# Designing a minibinder against thioredoxin 1

The starting design is a 91-residue minibinder that rests a helix and a loop against thioredoxin 1 from Peptococcus, a small redox protein.

Target sequence: MMNISEMDQALFDERIQNNKETCIIVFTKESCNVCRKLEPIVDKLAAEYTAENKPVQFYHMDVLQPDARKIFKSWKLVGVPQTVFIREGEYVDALPGALNEAILRKEIDALINPKESFVDRLKGLFK

Starting binder sequence: MKEYTITLKLPDDNGELWEFTVYFTVDDNDEVDAEVKDNSEFAPKVSEERLKNLARFIEFKVQEAIAEGVDLDDFEEYLDKDDIVFESDDN

The predicted pose of the binder on its target:
Amino acid sequence: MMNISEMDQALFDERIQNNKETCIIVFTKESCNVCRKLEPIVDKLAAEYTAENKPVQFYHMDVLQPDARKIFKSWKLVGVPQTVFIREGEYVDALPGALNEAILRKEIDALINPKESFVDRLKGLFK
Amino acid sequence: MKEYTITLKLPDDNGELWEFTVYFTVDDNDEVDAEVKDNSEFAPKVSEERLKNLARFIEFKVQEAIAEGVDLDDFEEYLDKDDIVFESDDN
């Protein structure tokens, strides 16, 4: 992935825990065919959001690496691929599978602009 | 609405087999809902949050199978257990 940084434990500690970044972490493994469908979509969005100076960073972790596996387990995640959403250093949610571009845009935009009002939640219930 | 039940046996990182009952439904709009119950005889038990996350992963895999035209009676063979990252220690 050209526009996404690989994350090890040191970068995780710096960017997530210390700097309280808002970011996306994509967990994959090499043998995962569905991961190959997701990766180009996330890479495209990373390039777009970076070019537009959006306040979100994009990272990748290989679940076969010990650092990634330990973090993956700490969030109780099962199965790859996973797209993890972190807001100001805090785990928000994870979505499994090859998410399409529209879903990813919606979730990333919601991550950046996080305040759903009580009114907005009511609108979602009455769709 | 169609209903499906399968048994999923997963080895943990110690080689011990854990058993789950997977129940999923597919409605007329191909919307999938899954539930996973831990039926393992051996401790430790999988946390509720991990079971929820496994259920979400199964929903994704069922949706993928539908999109590829897989007969859901064959879903267990479709499911690549190697994509499931499962560990015995929930701590």

The binder's first helix runs from E49 and R50, which lie against target K76, past L54 and F57, which cover target V78 and G79, to F60 on target P96 and its neighbors. In the loop, binder D83 pairs backbone to backbone with target V80, and V85 rests on target V63, F72 and V80. Salt bridges surround these contacts.

All structures and binding effects described here come from computation, not from experiment. Each mutant is built on the best design so far, called the template, and compared with it.

## D82L

Binder D82, in the loop, makes a salt bridge and a backbone hydrogen bond with target K29, and a hydrogen bond with target S31. Leucine in its place is predicted to impair binding. The mutant has no reliable pose, probably because a hydrocarbon side chain can neither balance the lysine's charge nor accept the serine's hydrogen bond.

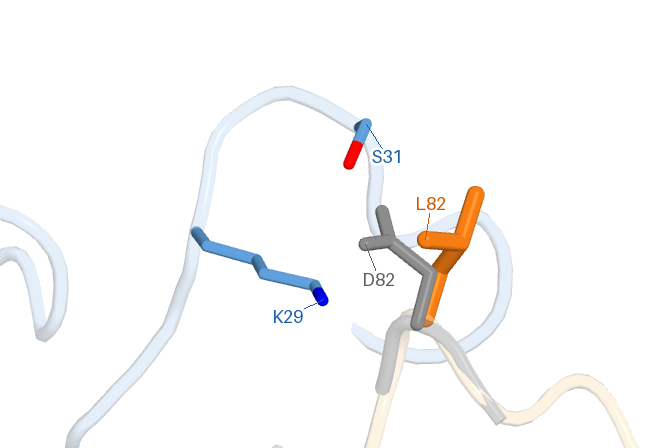
Binder replacement D82L beside target K29 and S31, with the old side chain in gray, the new one in orange and target residues in blue. Each close-up shows one of several predicted models, with close polar atoms joined by dashes; the text counts only contacts that most of the models share.

## E64S

E64, on the binder helix, only grazes target V34. Shortening it to serine is predicted to destabilize the complex, and the binder's placement becomes uncertain. So faint a contact does not explain the loss, though the glutamate's charge may contribute.

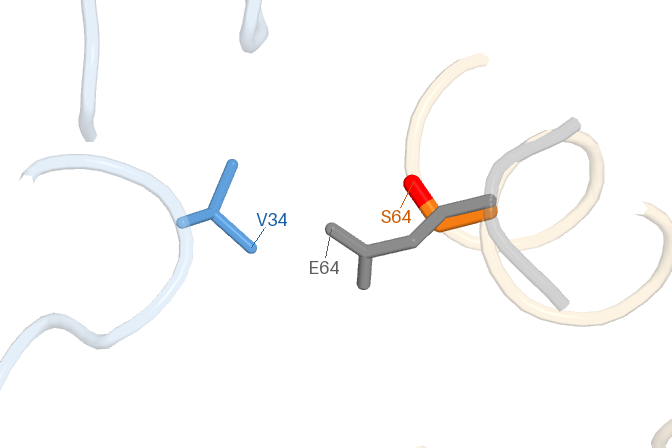
Binder replacement E64S near target V34.

## D82A

Alanine now replaces the binder aspartate that engages target K29 and S31. This mutant is also predicted to impair binding, and it yields no dependable pose. Since both a small and a bulky nonpolar residue lose ground, the missing carboxylate is a likelier cause than crowding.

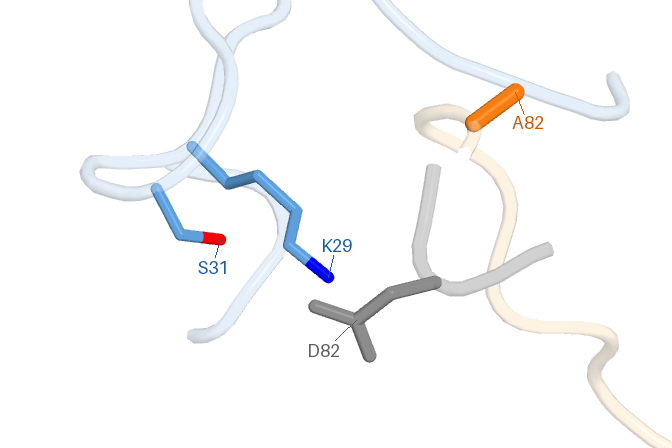
D82A laid onto the template's pose, with target K29 and S31.

## E64R

Arginine reverses the charge at binder position 64, where glutamate brushes target V34. The predicted effect is to destabilize the complex, again without a clear binding mode. Serine and arginine both remove a negative charge near target K37, which may be their shared drawback.

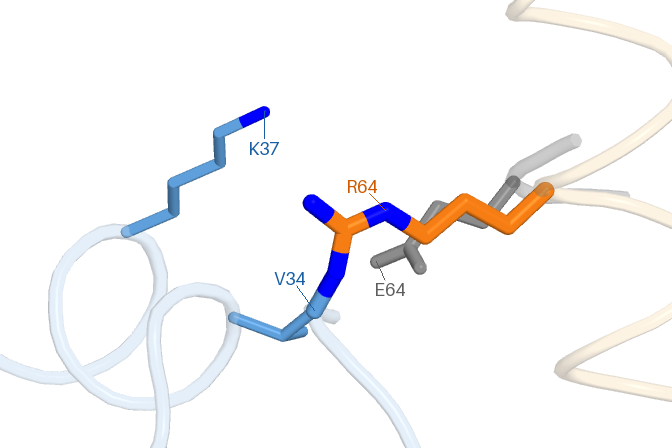
Binder replacement E64R with target V34 and K37.

## F57S

The ring of binder F57 extends from the helix to lie on target G79. Replacing it with serine is predicted to impair binding severely, and no trustworthy pose emerges. Glycine leaves the backbone exposed for a flat ring to cover, and serine is presumably too small and polar for that job.

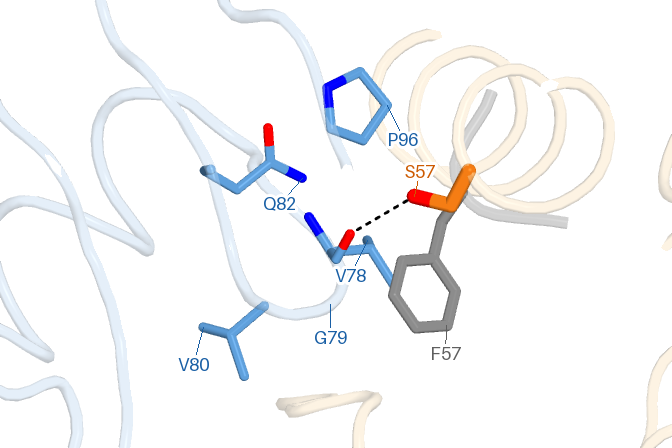
Binder replacement F57S facing target V78, G79, V80, Q82 and P96.

## R56A

R56, on the binder helix, forms a salt bridge with target D93 and a hydrogen bond to the backbone of target A94. Trimming it to alanine is predicted to destabilize the complex. The mutant's position is unresolved, but a methyl group cannot supply either interaction, which likely leaves the helix less well anchored to this strand.

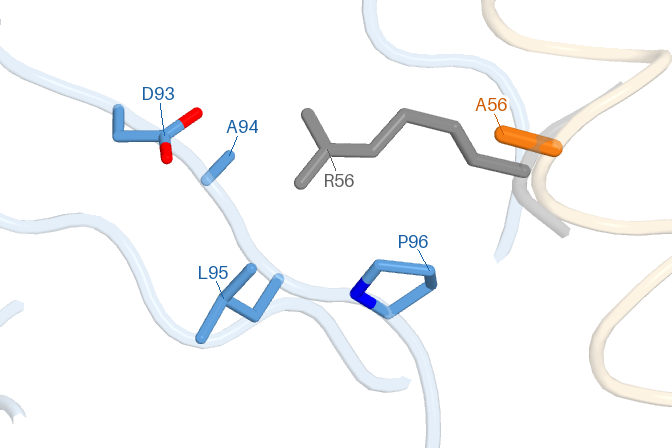
Binder replacement R56A beside target D93, A94, L95 and P96.

## N53F

Binder N53 reaches from the helix to hydrogen-bond with the backbone of target K76. Phenylalanine here is predicted to destabilize the complex greatly, leaving no well-defined pose. The ring cannot make that bond, and it may be too large for a spot so close to the target's main chain.

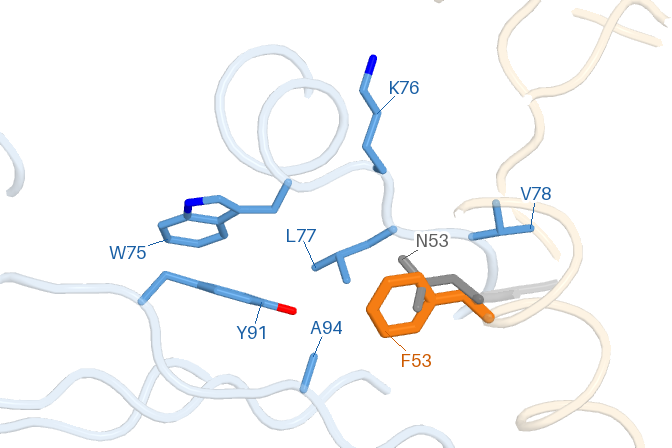
Binder replacement N53F among target W75, K76, L77, V78, Y91 and A94.

## I84P

I84, in the binder loop, makes only glancing contact with target V78 and G79. With proline, the mutant is predicted to impair binding and cannot be placed with confidence. Proline restricts the backbone, so it may distort the stretch that presents D83 and V85 to the target.

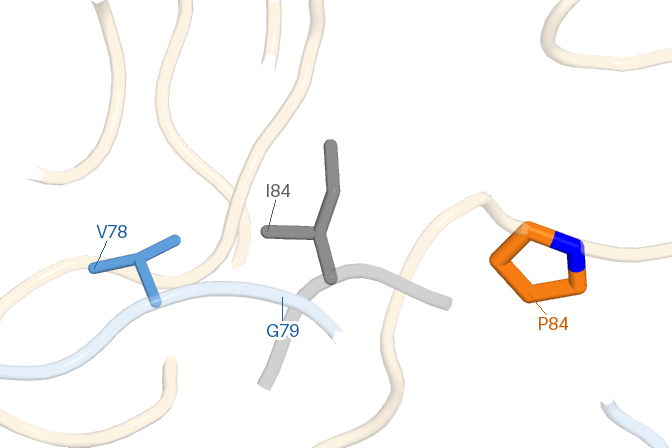
I84P laid onto the template's pose, with target V78 and G79.

## R50D

R50, on the binder helix, leans on target K76 and V78 without forming a salt bridge. Aspartate is predicted to impair binding sharply, and gives no credible pose. Although a negative charge might seem suited to nearby lysines, arginine's hydrocarbon stem probably provides packing that the short, charged aspartate cannot.

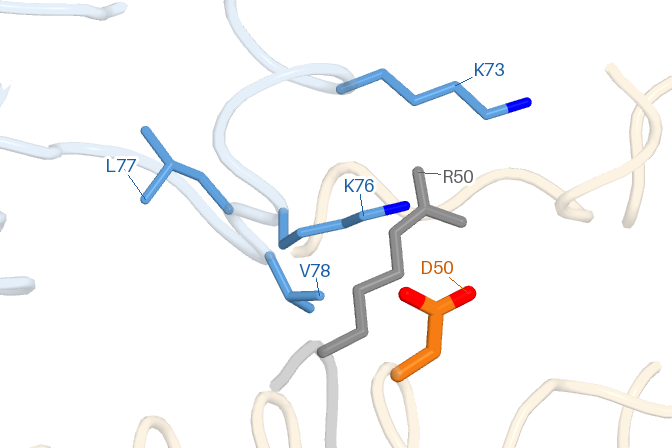
Binder replacement R50D with target K73, K76, L77 and V78.

## E49A

Next door on the binder helix, E49 also rests against target K76. Alanine is predicted to leave binding essentially unchanged. A49 still touches K76, suggesting that the carboxylate adds little. With no gain, the template keeps E49.

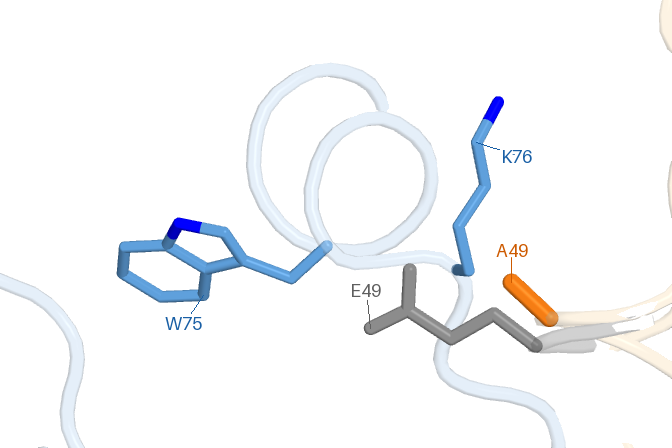
Binder replacement E49A beside target W75 and K76.

## E68P

E68, farther along the binder helix, forms a salt bridge with target K37. Proline is predicted to destabilize the complex, and the pose is left in doubt. The replacement removes the charge, but proline also lacks the amide hydrogen a helix needs, so backbone disruption is a plausible cause.

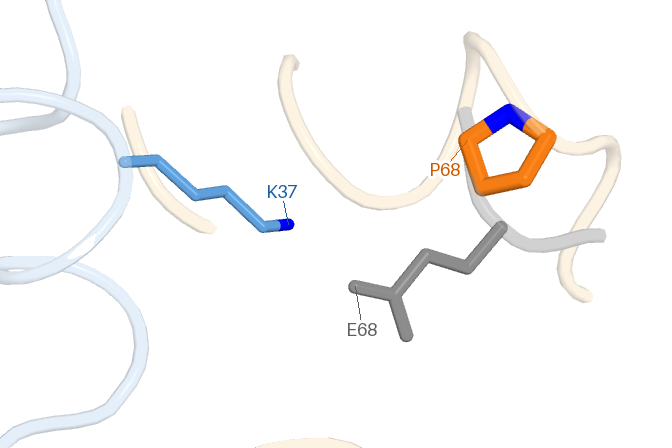
Binder replacement E68P near target K37.

## R50I

Isoleucine replaces the binder arginine lying against target K76 and V78. This mutant is predicted to stabilize the complex substantially, and it becomes the template.

I50 touches the same residues, while contacts appear elsewhere: binder N53 and F86 now rest on target V78, and binder V85 forms a backbone-to-backbone hydrogen bond with target G79. A compact nonpolar side chain suits valine and the stem of lysine, and may let helix and loop close around V78. Losing a positive charge beside K76 could help too, but the result with aspartate argues that charge is not the whole story.

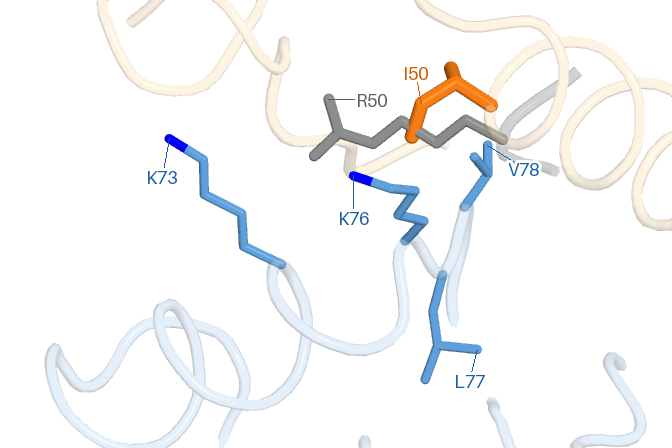
Binder replacement R50I with target K73, K76, L77 and V78.

## E68W

On the I50 template, tryptophan replaces binder E68, the salt-bridge partner of target K37. Predicted binding stays about the same, and the replacement is not kept. W68 lies against K37, trading an ion pair for packing. The salt bridge thus seems dispensable, which supports a backbone explanation for the proline result.

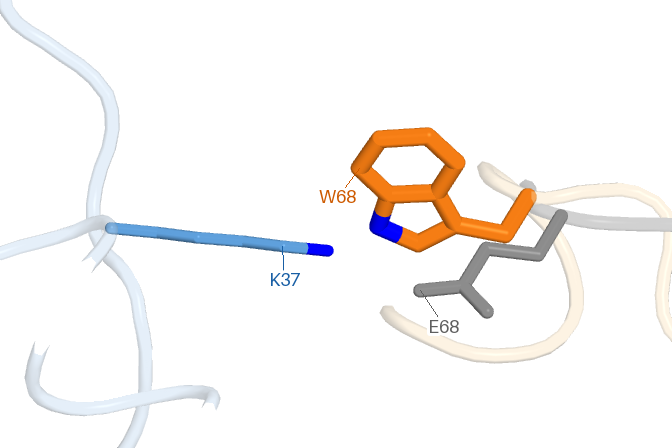
Binder replacement E68W beside target K37.

## D83V

In the template, binder loop residue D83 touches target C32 and shares a backbone hydrogen bond with target V80. Valine is predicted to destabilize the complex markedly. V83 retains both interactions, although binder N53 loses its contact with target V78. These contacts do not account for so large an effect; aspartate may help shape the loop.

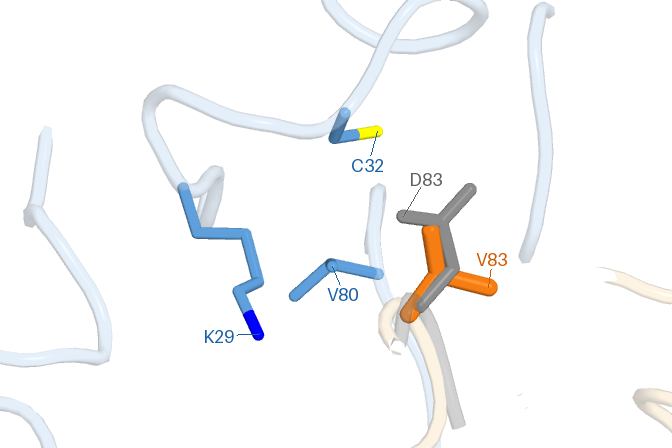
Binder replacement D83V with target K29, C32 and V80.

## D13F

D13 sits in a separate binder loop and scarcely reaches target R69. Phenylalanine at this position is predicted to improve binding, so it joins I50 in the template.

F13 settles against target V63, R69 and F72. In addition, binder N14 gains a hydrogen bond to target R69, and binder V85 now lies against target G79. The ring probably helps by covering a largely nonpolar patch that aspartate left unused.

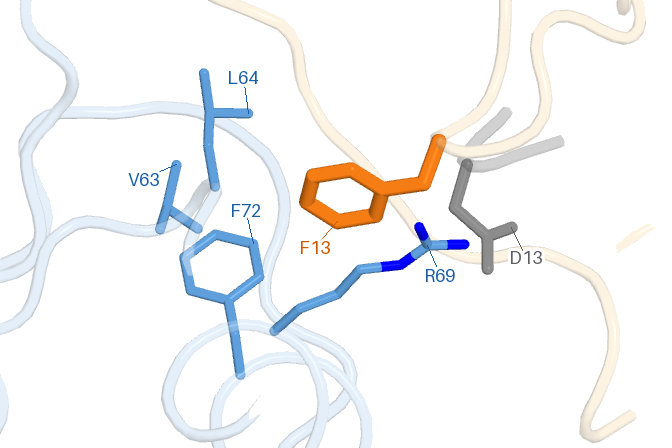
Binder replacement D13F facing target V63, L64, R69 and F72.

## F60L

In the current template, F60 on the binder helix covers target P96 and L99. Leucine is predicted to impair binding considerably, and the template keeps F60.

L60 touches target L95, P96 and L99, but the binder shifts. Its F13 leaves target R69 and F72 for K29 and V80, its N14 loses the bond to R69, and its N53 gains one to target Q82. The aromatic ring likely sets how the helix sits, so even another hydrophobic residue can disturb distant contacts.

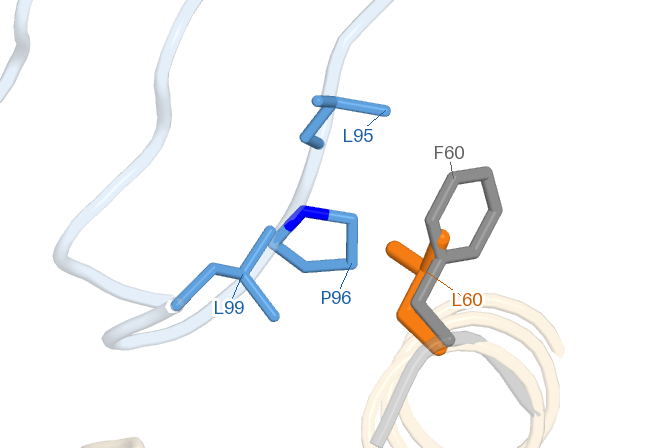
F60L with target L95, P96 and L99, the old binder laid onto the new pose.

## The final design

The best design overall carries R50I and D13F. It is predicted to bind far better than the starting design, with a confidently modelled interface.

Final binder sequence: MKEYTITLKLPDFNGELWEFTVYFTVDDNDEVDAEVKDNSEFAPKVSEEILKNLARFIEFKVQEAIAEGVDLDDFEEYLDKDDIVFESDDN

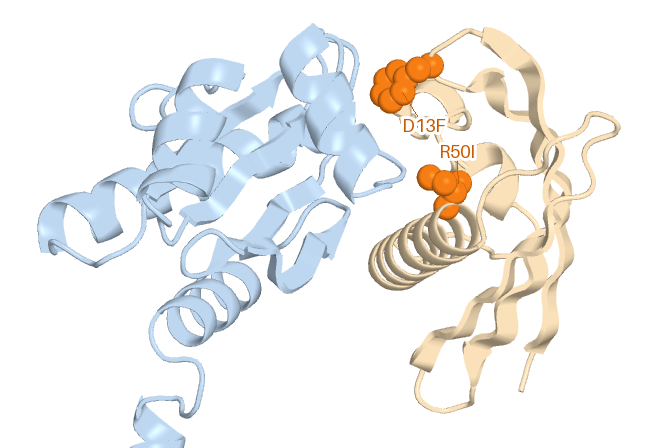
The whole final complex, with the target in pale blue, the binder in pale orange and side chains that differ from the start as orange spheres.

## What this target wants from a binder

The predictions favor nonpolar cover along the target's exposed loops: a compact aliphatic residue at binder position 50 against target K76 and V78, and aromatic rings at 57 over G79 and P96, at 60 over P96 and L99, and at 13 against V63, R69 and F72.

They also favor keeping the polar anchors: binder N53 for the backbone of target K76, R56 for target D93 and A94, and D82 for target K29 and S31. Binder D83 and V85 pair with the target backbone at V80 and G79. Aspartate is preferred over valine at 83, and glutamate over serine or arginine at 64, where the final design hydrogen-bonds to the backbone of target A98.

Binder positions 49 and 68 appear more forgiving, accepting alanine and tryptophan respectively. The predictions argue against proline at 68 or 84, aspartate at 50, a bulky ring at 53, smaller residues at 57 or 60, and nonpolar substitutes for the charged anchors.